# Editing a nanobody against an antibiotic biosynthesis monooxygenase

The target is an antibiotic biosynthesis monooxygenase from Hyphomicrobiales.

Target sequence: MIVEATNYFAKEGLADAVLKQRREASDIRHRLGLAPGLILLKLEGDGPDVRWECRFASREAYEADRAARAASPDFEEARRAMHRLLVKFERHVSMEADAGGHTFQSG

Starting nanobody, numbered sequentially along the chain: EVQLVESGGGLVQPGGSLRLSCVGSGRTSGILFTGWYRQAPGQEPEFLARIFKGGSTDYADSVKGRFTISRDLAKSTVYLQMDYLKPEDTAVYYCNAVDGETPTFAWGQGTQVTVSS

Here is the predicted structure of the unmutated complex.
Amino acid sequence: MIVEATNYFAKEGLADAVLKQRREASDIRHRLGLAPGLILLKLEGDGPDVRWECRFASREAYEADRAARAASPDFEEARRAMHRLLVKFERHVSMEADAGGHTFQSG
Amino acid sequence: EVQLVESGGGLVQPGGSLRLSCVGSGRTSGILFTGWYRQAPGQEPEFLARIFKGGSTDYADSVKGRFTISRDLAKSTVYLQMDYLKPEDTAVYYCNAVDGETPTFAWGQGTQVTVSS
Repeated sequence: MIVEATNYFAKEGLADAVLKQRREASDIRHRLGLAPGLILLKLEGDGPDVRWECRFASREAYEADRAARAASPDFEEARRAMHRLLVKFERHVSMEADAGGHTFQSG
Repeated sequence: EVQLVESGGGLVQPGGSLRLSCVGSGRTSGILFTGWYRQAPGQEPEFLARIFKGGSTDYADSVKGRFTISRDLAKSTVYLQMDYLKPEDTAVYYCNAVDGETPTFAWGQGTQVTVSS
């Protein structure tokens, strides 16, 4: 399981605009037949104002998703519009690890 | 560039079956997936199924168990077998493909499927 995450650090006063722009990007993903992903908002602590995550069953699915969004002029415009709102942007791609073979059922 | 042509649409009674074909031509070696979508009048396109270059498949929940995607690599053709068709399956069906090298989306012209008594 591959997880792609993007962290959006908004310019002062623009966190709501960042959320709106991220929702627009997820709408574009839907029209491309891609999963819209999960949008997370900062509740407390240091960290991004808005975070997006998406899970992929395989590297092949992830690479195909990347190619589909790269082929979309609408998505590219949404990406540029987002970056005008940010002081910082981070992108991470990770492999999901299980938590070590535990369940409460197996008592 | 990749060109895609759909065929196999038509009129079918409820409960019937159809097999759609998507024939690819041109630069097909870079295709990462080929998929099927449908669009009914006044609605947004709906993803149905896709097949990846490595052969794995992905289905929308709305059609899982009734629709099957498959391919014939020698003919550069991807198929959508549609079983137990319902009136709500009436739509224009499109195939598409993503080429990872350019990258580009290619879309077919669509084929009409009408499920009606």

All structures and effects on binding described here are computed predictions, not measurements.

## L32G

Q: Is L32G in the binder's CDR1 favourable or unfavourable for binding?

A: Unfavourable, by prediction, so the starting design remains the baseline. The binder's L32 rests against A64 on a target helix, whereas the glycine variant has no reliable docked position. Removing the side chain probably uncovers this nonpolar spot and may also loosen the loop.

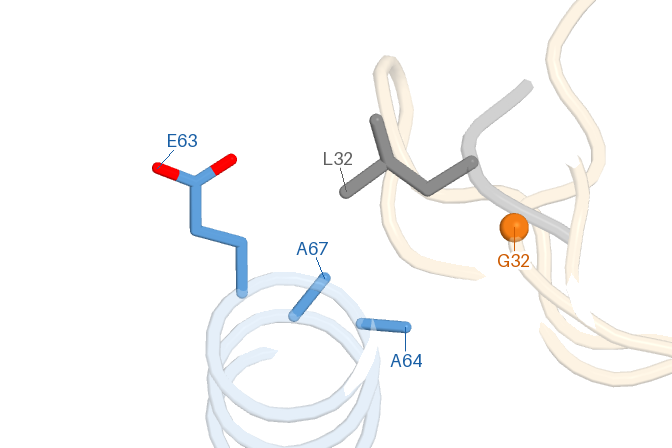
The L32G edit beside target E63, A64 and A67, with the old side chain gray, the new one orange and target residues blue. In every panel, a dashed line is a polar contact in that particular model; the description keeps to bonds found in a majority of the models.

## F52W

Q: How would you characterise the impact of F52W in CDR2 on the bound state?

A: The bound state is predicted to be destabilised, and the edit is dropped. The binder's F52 lies across target E60, A61 and A64. With tryptophan, the placement of the nanobody becomes uncertain, perhaps because the fused rings are too broad for this spot.

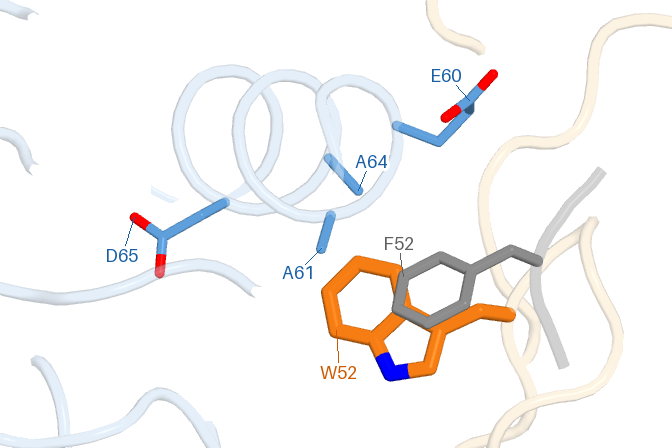
F52W with target E60, A61, A64 and D65.

## L32M

Q: Evaluate L32M in CDR1: better binder, worse binder, or equivalent?

A: A better binder, as modelled, and the new baseline. The binder's leucine touches target A64; methionine keeps that contact and adds E63. Its longer, unbranched chain plausibly follows the helix surface further while staying nonpolar.

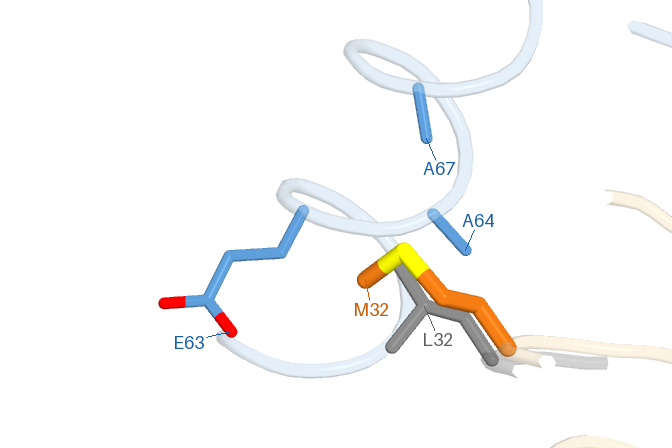
L32M with target E63, A64 and A67.

## R50L

Q: Is R50L in CDR2 likely to strengthen binding?

A: No, it is predicted to weaken it greatly, and the baseline stands. The binder's R50 hydrogen-bonds to the backbone of G33 in a target loop. A leucine side chain cannot make that bond, which may be why the variant finds no convincing fit.

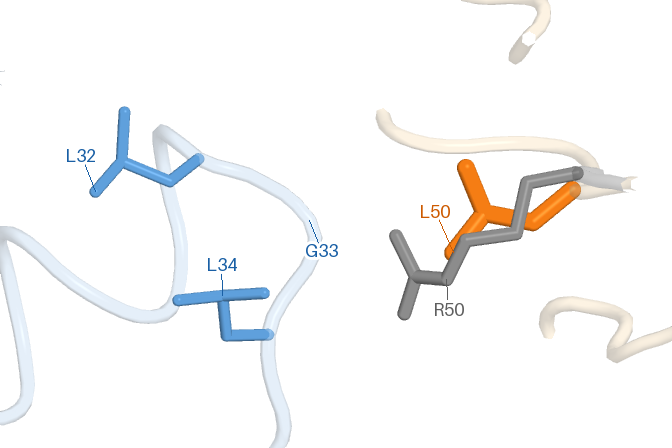
R50L, laid onto the earlier design's pose, with target L32, G33 and L34.

## F33L

Q: Does F33L in CDR1 weaken the interaction between the binder and the target?

A: Yes, the predicted interaction is much weaker, so phenylalanine stays. The binder's F33 covers target A64 and A68, and with leucine the complex cannot be modelled confidently. Small alanines leave a shallow surface that a flat ring may cover better than a branched chain.

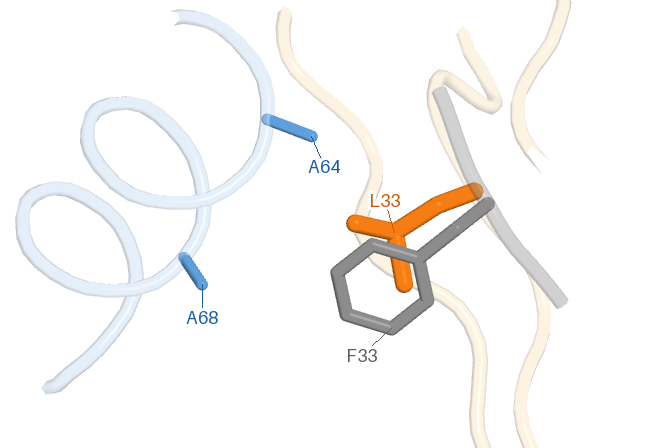
F33L with target A64 and A68.

## R50S

Q: Is R50S in CDR2 favourable or unfavourable for binding?

A: Strongly unfavourable in the prediction, and it is discarded. The baseline's hydrogen bond from arginine to the backbone of target G33 gives way to an uncertain docking. Serine can donate a hydrogen bond, but is probably too short to reach the loop.

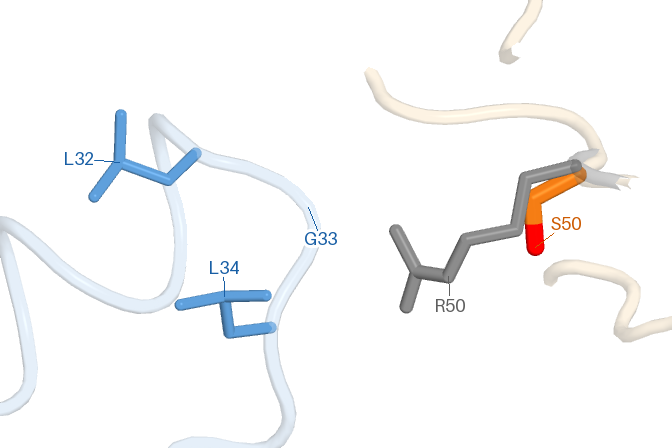
R50S, laid onto the earlier design's pose, with target L32, G33 and L34.

## F105L

Q: What is the impact of F105L in CDR3 on the bound state?

A: The modelled bound state is destabilised, so the baseline is unchanged. The binder's F105 nestles against target L32, A68 and A71. Leucine only grazes L32 and A71 and loses A68, suggesting that this hydrophobic patch needs the span of the ring.

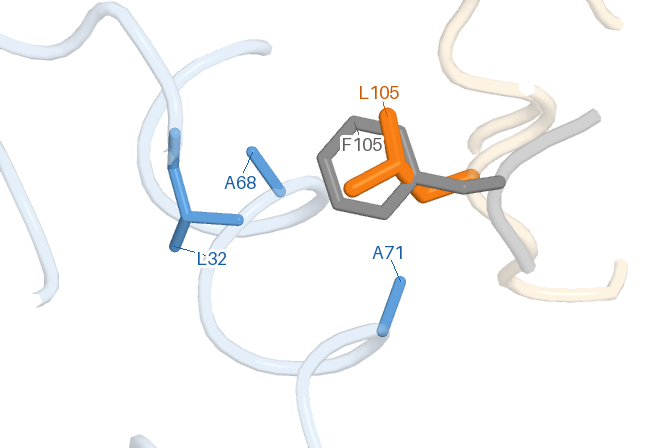
F105L with target L32, A68 and A71.

## M32Y

Q: Does M32Y in CDR1 give a better binder, a worse binder, or an equivalent one?

A: A far worse binder, by prediction, so methionine is retained. The binder's M32 lies along target E63 and A64, while the tyrosine variant has no dependable placement. Together with the glycine result, this suggests that the position needs a flexible nonpolar chain and that bulk alone is not enough.

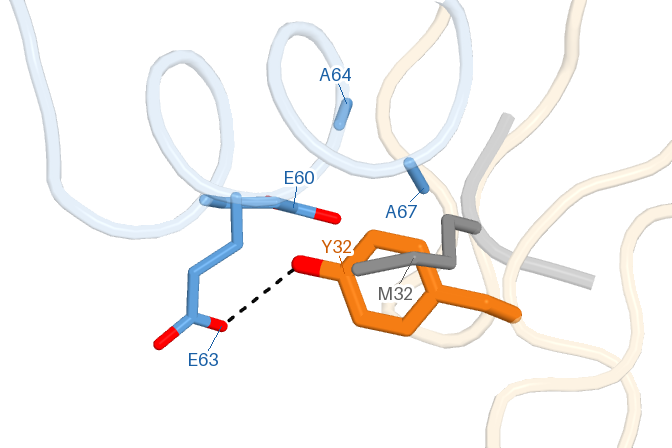
M32Y with target E60, E63, A64 and A67.

## K53W

Q: Is K53W in CDR2 likely to strengthen binding?

A: No, binding is expected to be much weaker, and the edit is set aside. In this baseline the binder's K53 only brushes target E60, yet tryptophan leaves the docking unresolved. So light a contact does not explain the result, though losing a positive charge near the glutamate could contribute.

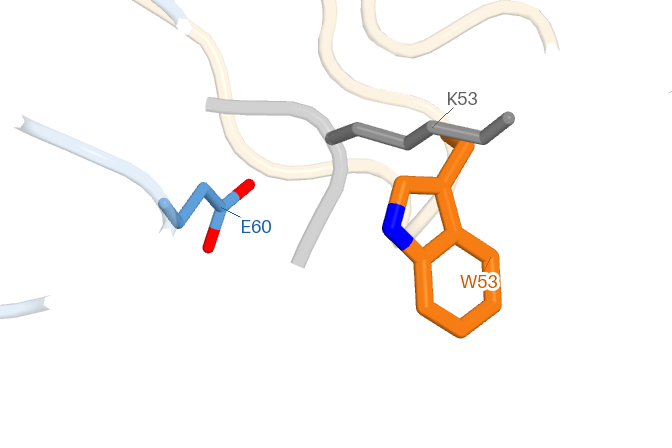
K53W with target E60.

## R50W

Q: Does R50W in CDR2 weaken the interaction?

A: Yes, it severely weakens the modelled interaction, and arginine stays. No trustworthy arrangement emerges once the binder's R50, with its hydrogen bond to the backbone of target G33, is replaced. Tryptophan has an NH donor, but its rigid rings probably cannot present it where arginine does.

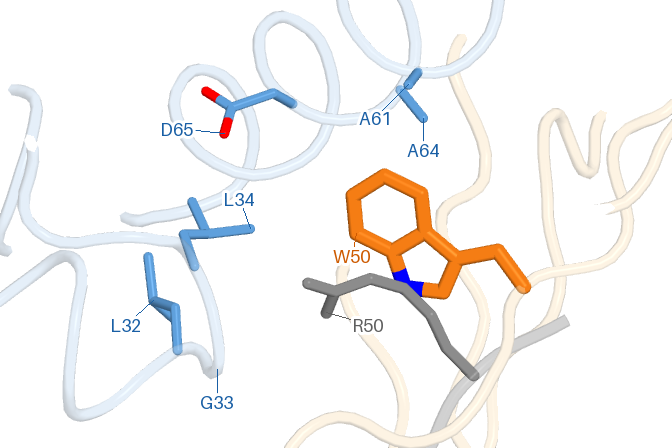
R50W with target L32, G33, L34, A61, A64 and D65.

## G100M

Q: Is G100M in CDR3 favourable or unfavourable for binding?

A: It is predicted to be highly unfavourable and is not kept. The binder's G100 makes only glancing contact with target A67, and the methionine variant cannot be placed with confidence. That contact explains little; the loop may need glycine's backbone freedom or lack room for a side chain.

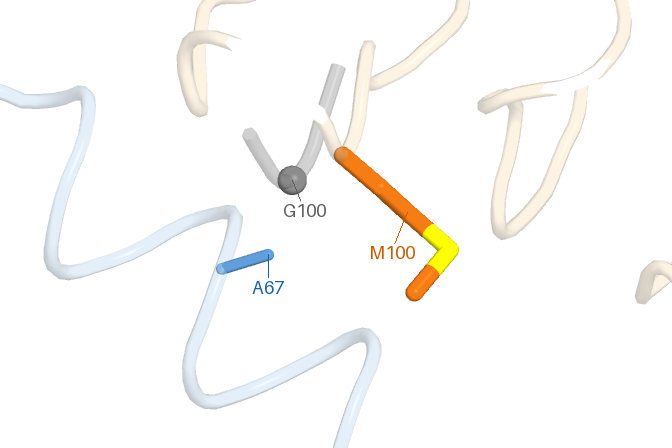
G100M with target A67.

## P103V

Q: How does P103V in CDR3 affect the bound state?

A: The computed bound state is greatly destabilised, so proline remains. The binder's P103 sits against target A70, but with valine the binding geometry is in doubt. Both residues are small and nonpolar, so the difference may lie in how proline constrains the loop's backbone.

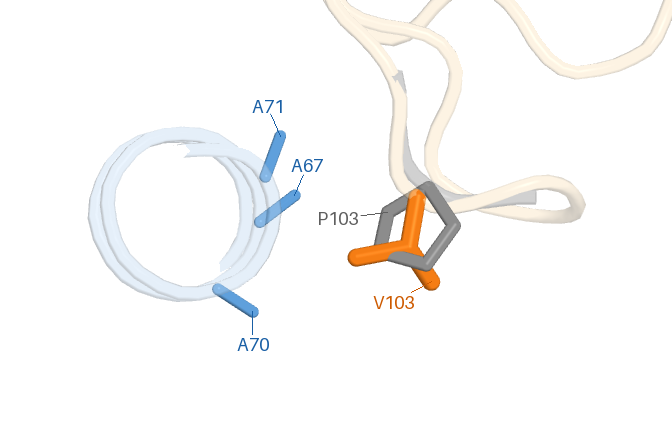
P103V with target A67, A70 and A71.

## K53H

Q: Evaluate K53H in CDR2: better binder, worse binder, or equivalent?

A: A worse binder, as predicted, and the baseline holds. The binder's lysine skims target E60, while histidine yields no well-defined complex. Histidine is shorter and mostly uncharged at neutral pH, so it would be a poorer partner for glutamate, although the contacts do not establish this as the cause.

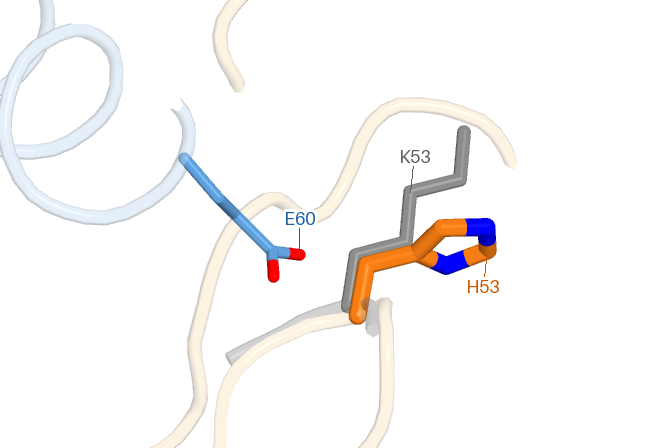
K53H with target E60.

## K53N

Q: Is K53N in CDR2 likely to strengthen binding?

A: No, predicted binding falls sharply, so lysine is kept. Its faint contact with target E60 again gives way to an unreliable docking. Tryptophan, histidine and asparagine all lack lysine's full positive charge, making electrostatics a plausible common cause, though no salt bridge is seen in the baseline.

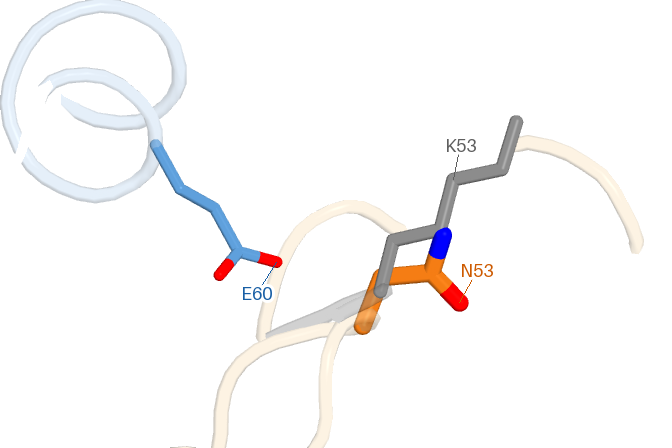
K53N with target E60.

## R50Y

Q: Does R50Y in CDR2 weaken the interaction between the binder and the target?

A: Yes, the expected interaction is far weaker, and the edit is rejected. Like leucine, serine and tryptophan, tyrosine gives no credible complex in place of the arginine that bonds to the backbone of target G33. The position seems to need arginine's combination of reach, charge and hydrogen-bond donors.

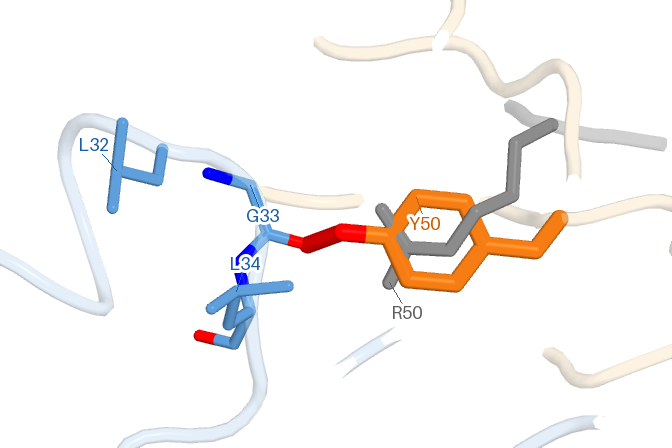
R50Y with target L32, G33 and L34.

## V98L

Q: Is V98L in CDR3 favourable or unfavourable for binding?

A: Strongly favourable, by prediction, and it joins L32M in the baseline. The binder's V98 touches target A67 and A68; leucine keeps both and extends to A64. The extra carbon probably fills space over the alanines, which appears to outweigh the accompanying loss of contact between binder F33 and target A68.

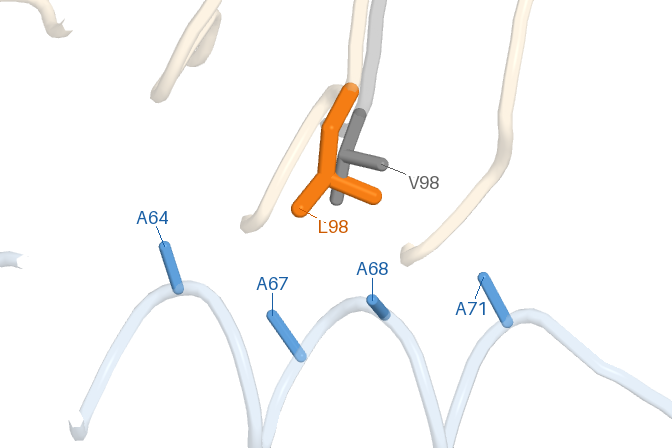
V98L with target A64, A67, A68 and A71.

## G54S

Q: How would you characterise the impact of G54S in CDR2 on the bound state?

A: The bound state is predicted to be stabilised, and the edit is carried forward. The binder's G54 hydrogen-bonds to target E60 through its backbone. Serine preserves that bond and adds one from its side chain. A small hydroxyl donor suits glutamate and likely accounts for the gain.

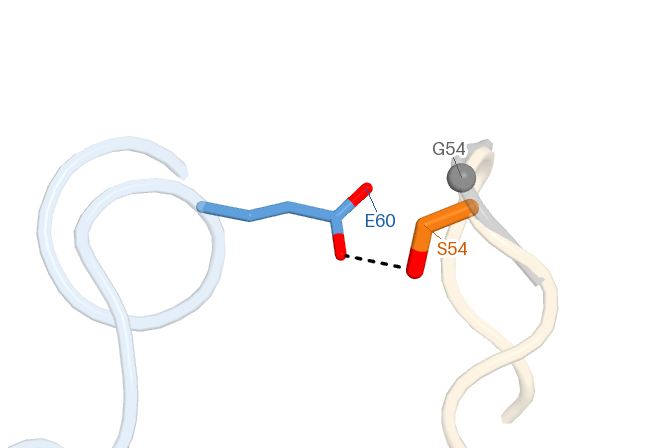
G54S with target E60.

## F52Y

Q: Does F52Y in CDR2 give a better binder, a worse binder, or an equivalent one?

A: About equivalent in the prediction, so the baseline keeps phenylalanine. Either ring lies against target E60, A61 and A64, and tyrosine's hydroxyl gains no hydrogen bond to the target. Given the tryptophan result, the site appears to prefer a single aromatic ring.

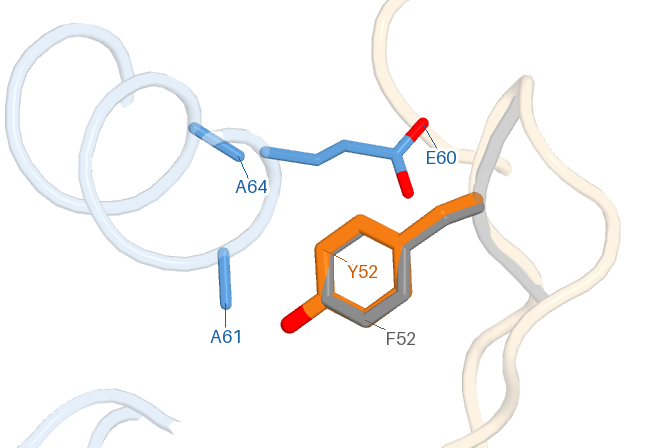
F52Y with target E60, A61 and A64.

## The resulting design

The best design carries L32M, V98L and G54S. It is predicted to bind far better than the starting nanobody, with a confidently modelled interface.

Final sequence: EVQLVESGGGLVQPGGSLRLSCVGSGRTSGIMFTGWYRQAPGQEPEFLARIFKSGSTDYADSVKGRFTISRDLAKSTVYLQMDYLKPEDTAVYYCNALDGETPTFAWGQGTQVTVSS

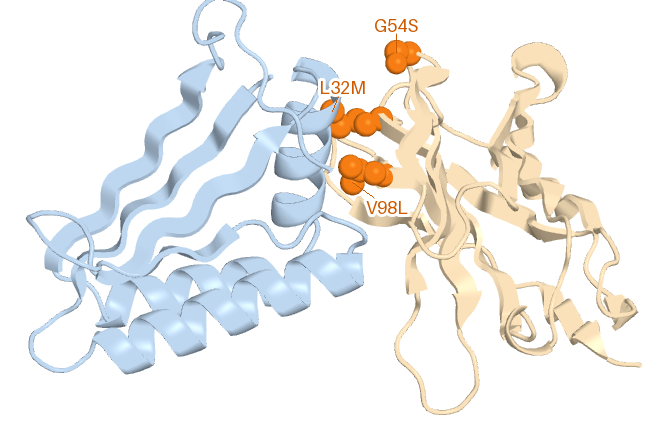
The whole final complex, with the target pale blue, the binder pale orange and the side chains that differ from the start as orange spheres.

## What this target wants from a binder

The predictions favour close nonpolar coverage of the target's alanine-rich helix, particularly A64, A67, A68, A70 and A71. On the binder, that means flexible methionine at 32, leucine at 98, phenylalanine at 33 and 105, phenylalanine or tyrosine at 52, and proline at 103.

They also favour well-placed polar groups: binder R50 bonding to the backbone of target G33, and binder K53 and S54 beside target E60, where both bond through their backbones and serine adds its hydroxyl. The binder's framework residues Y37, E44 and F47 meet target L32, R31 and G33 respectively, with Y37 also hydrogen-bonding to the backbone of target L32, but no variant tests their importance.

On the binder, the predictions argue against glycine or tyrosine at 32, tryptophan at 52, and shrinking the rings at 33 or 105 to leucine. Every replacement tried for R50, K53, G100 or P103 also lowers predicted binding, so even a residue that hardly meets the target may be worth keeping. The favoured edits are modest extensions that keep a residue's existing contacts and reach a little further.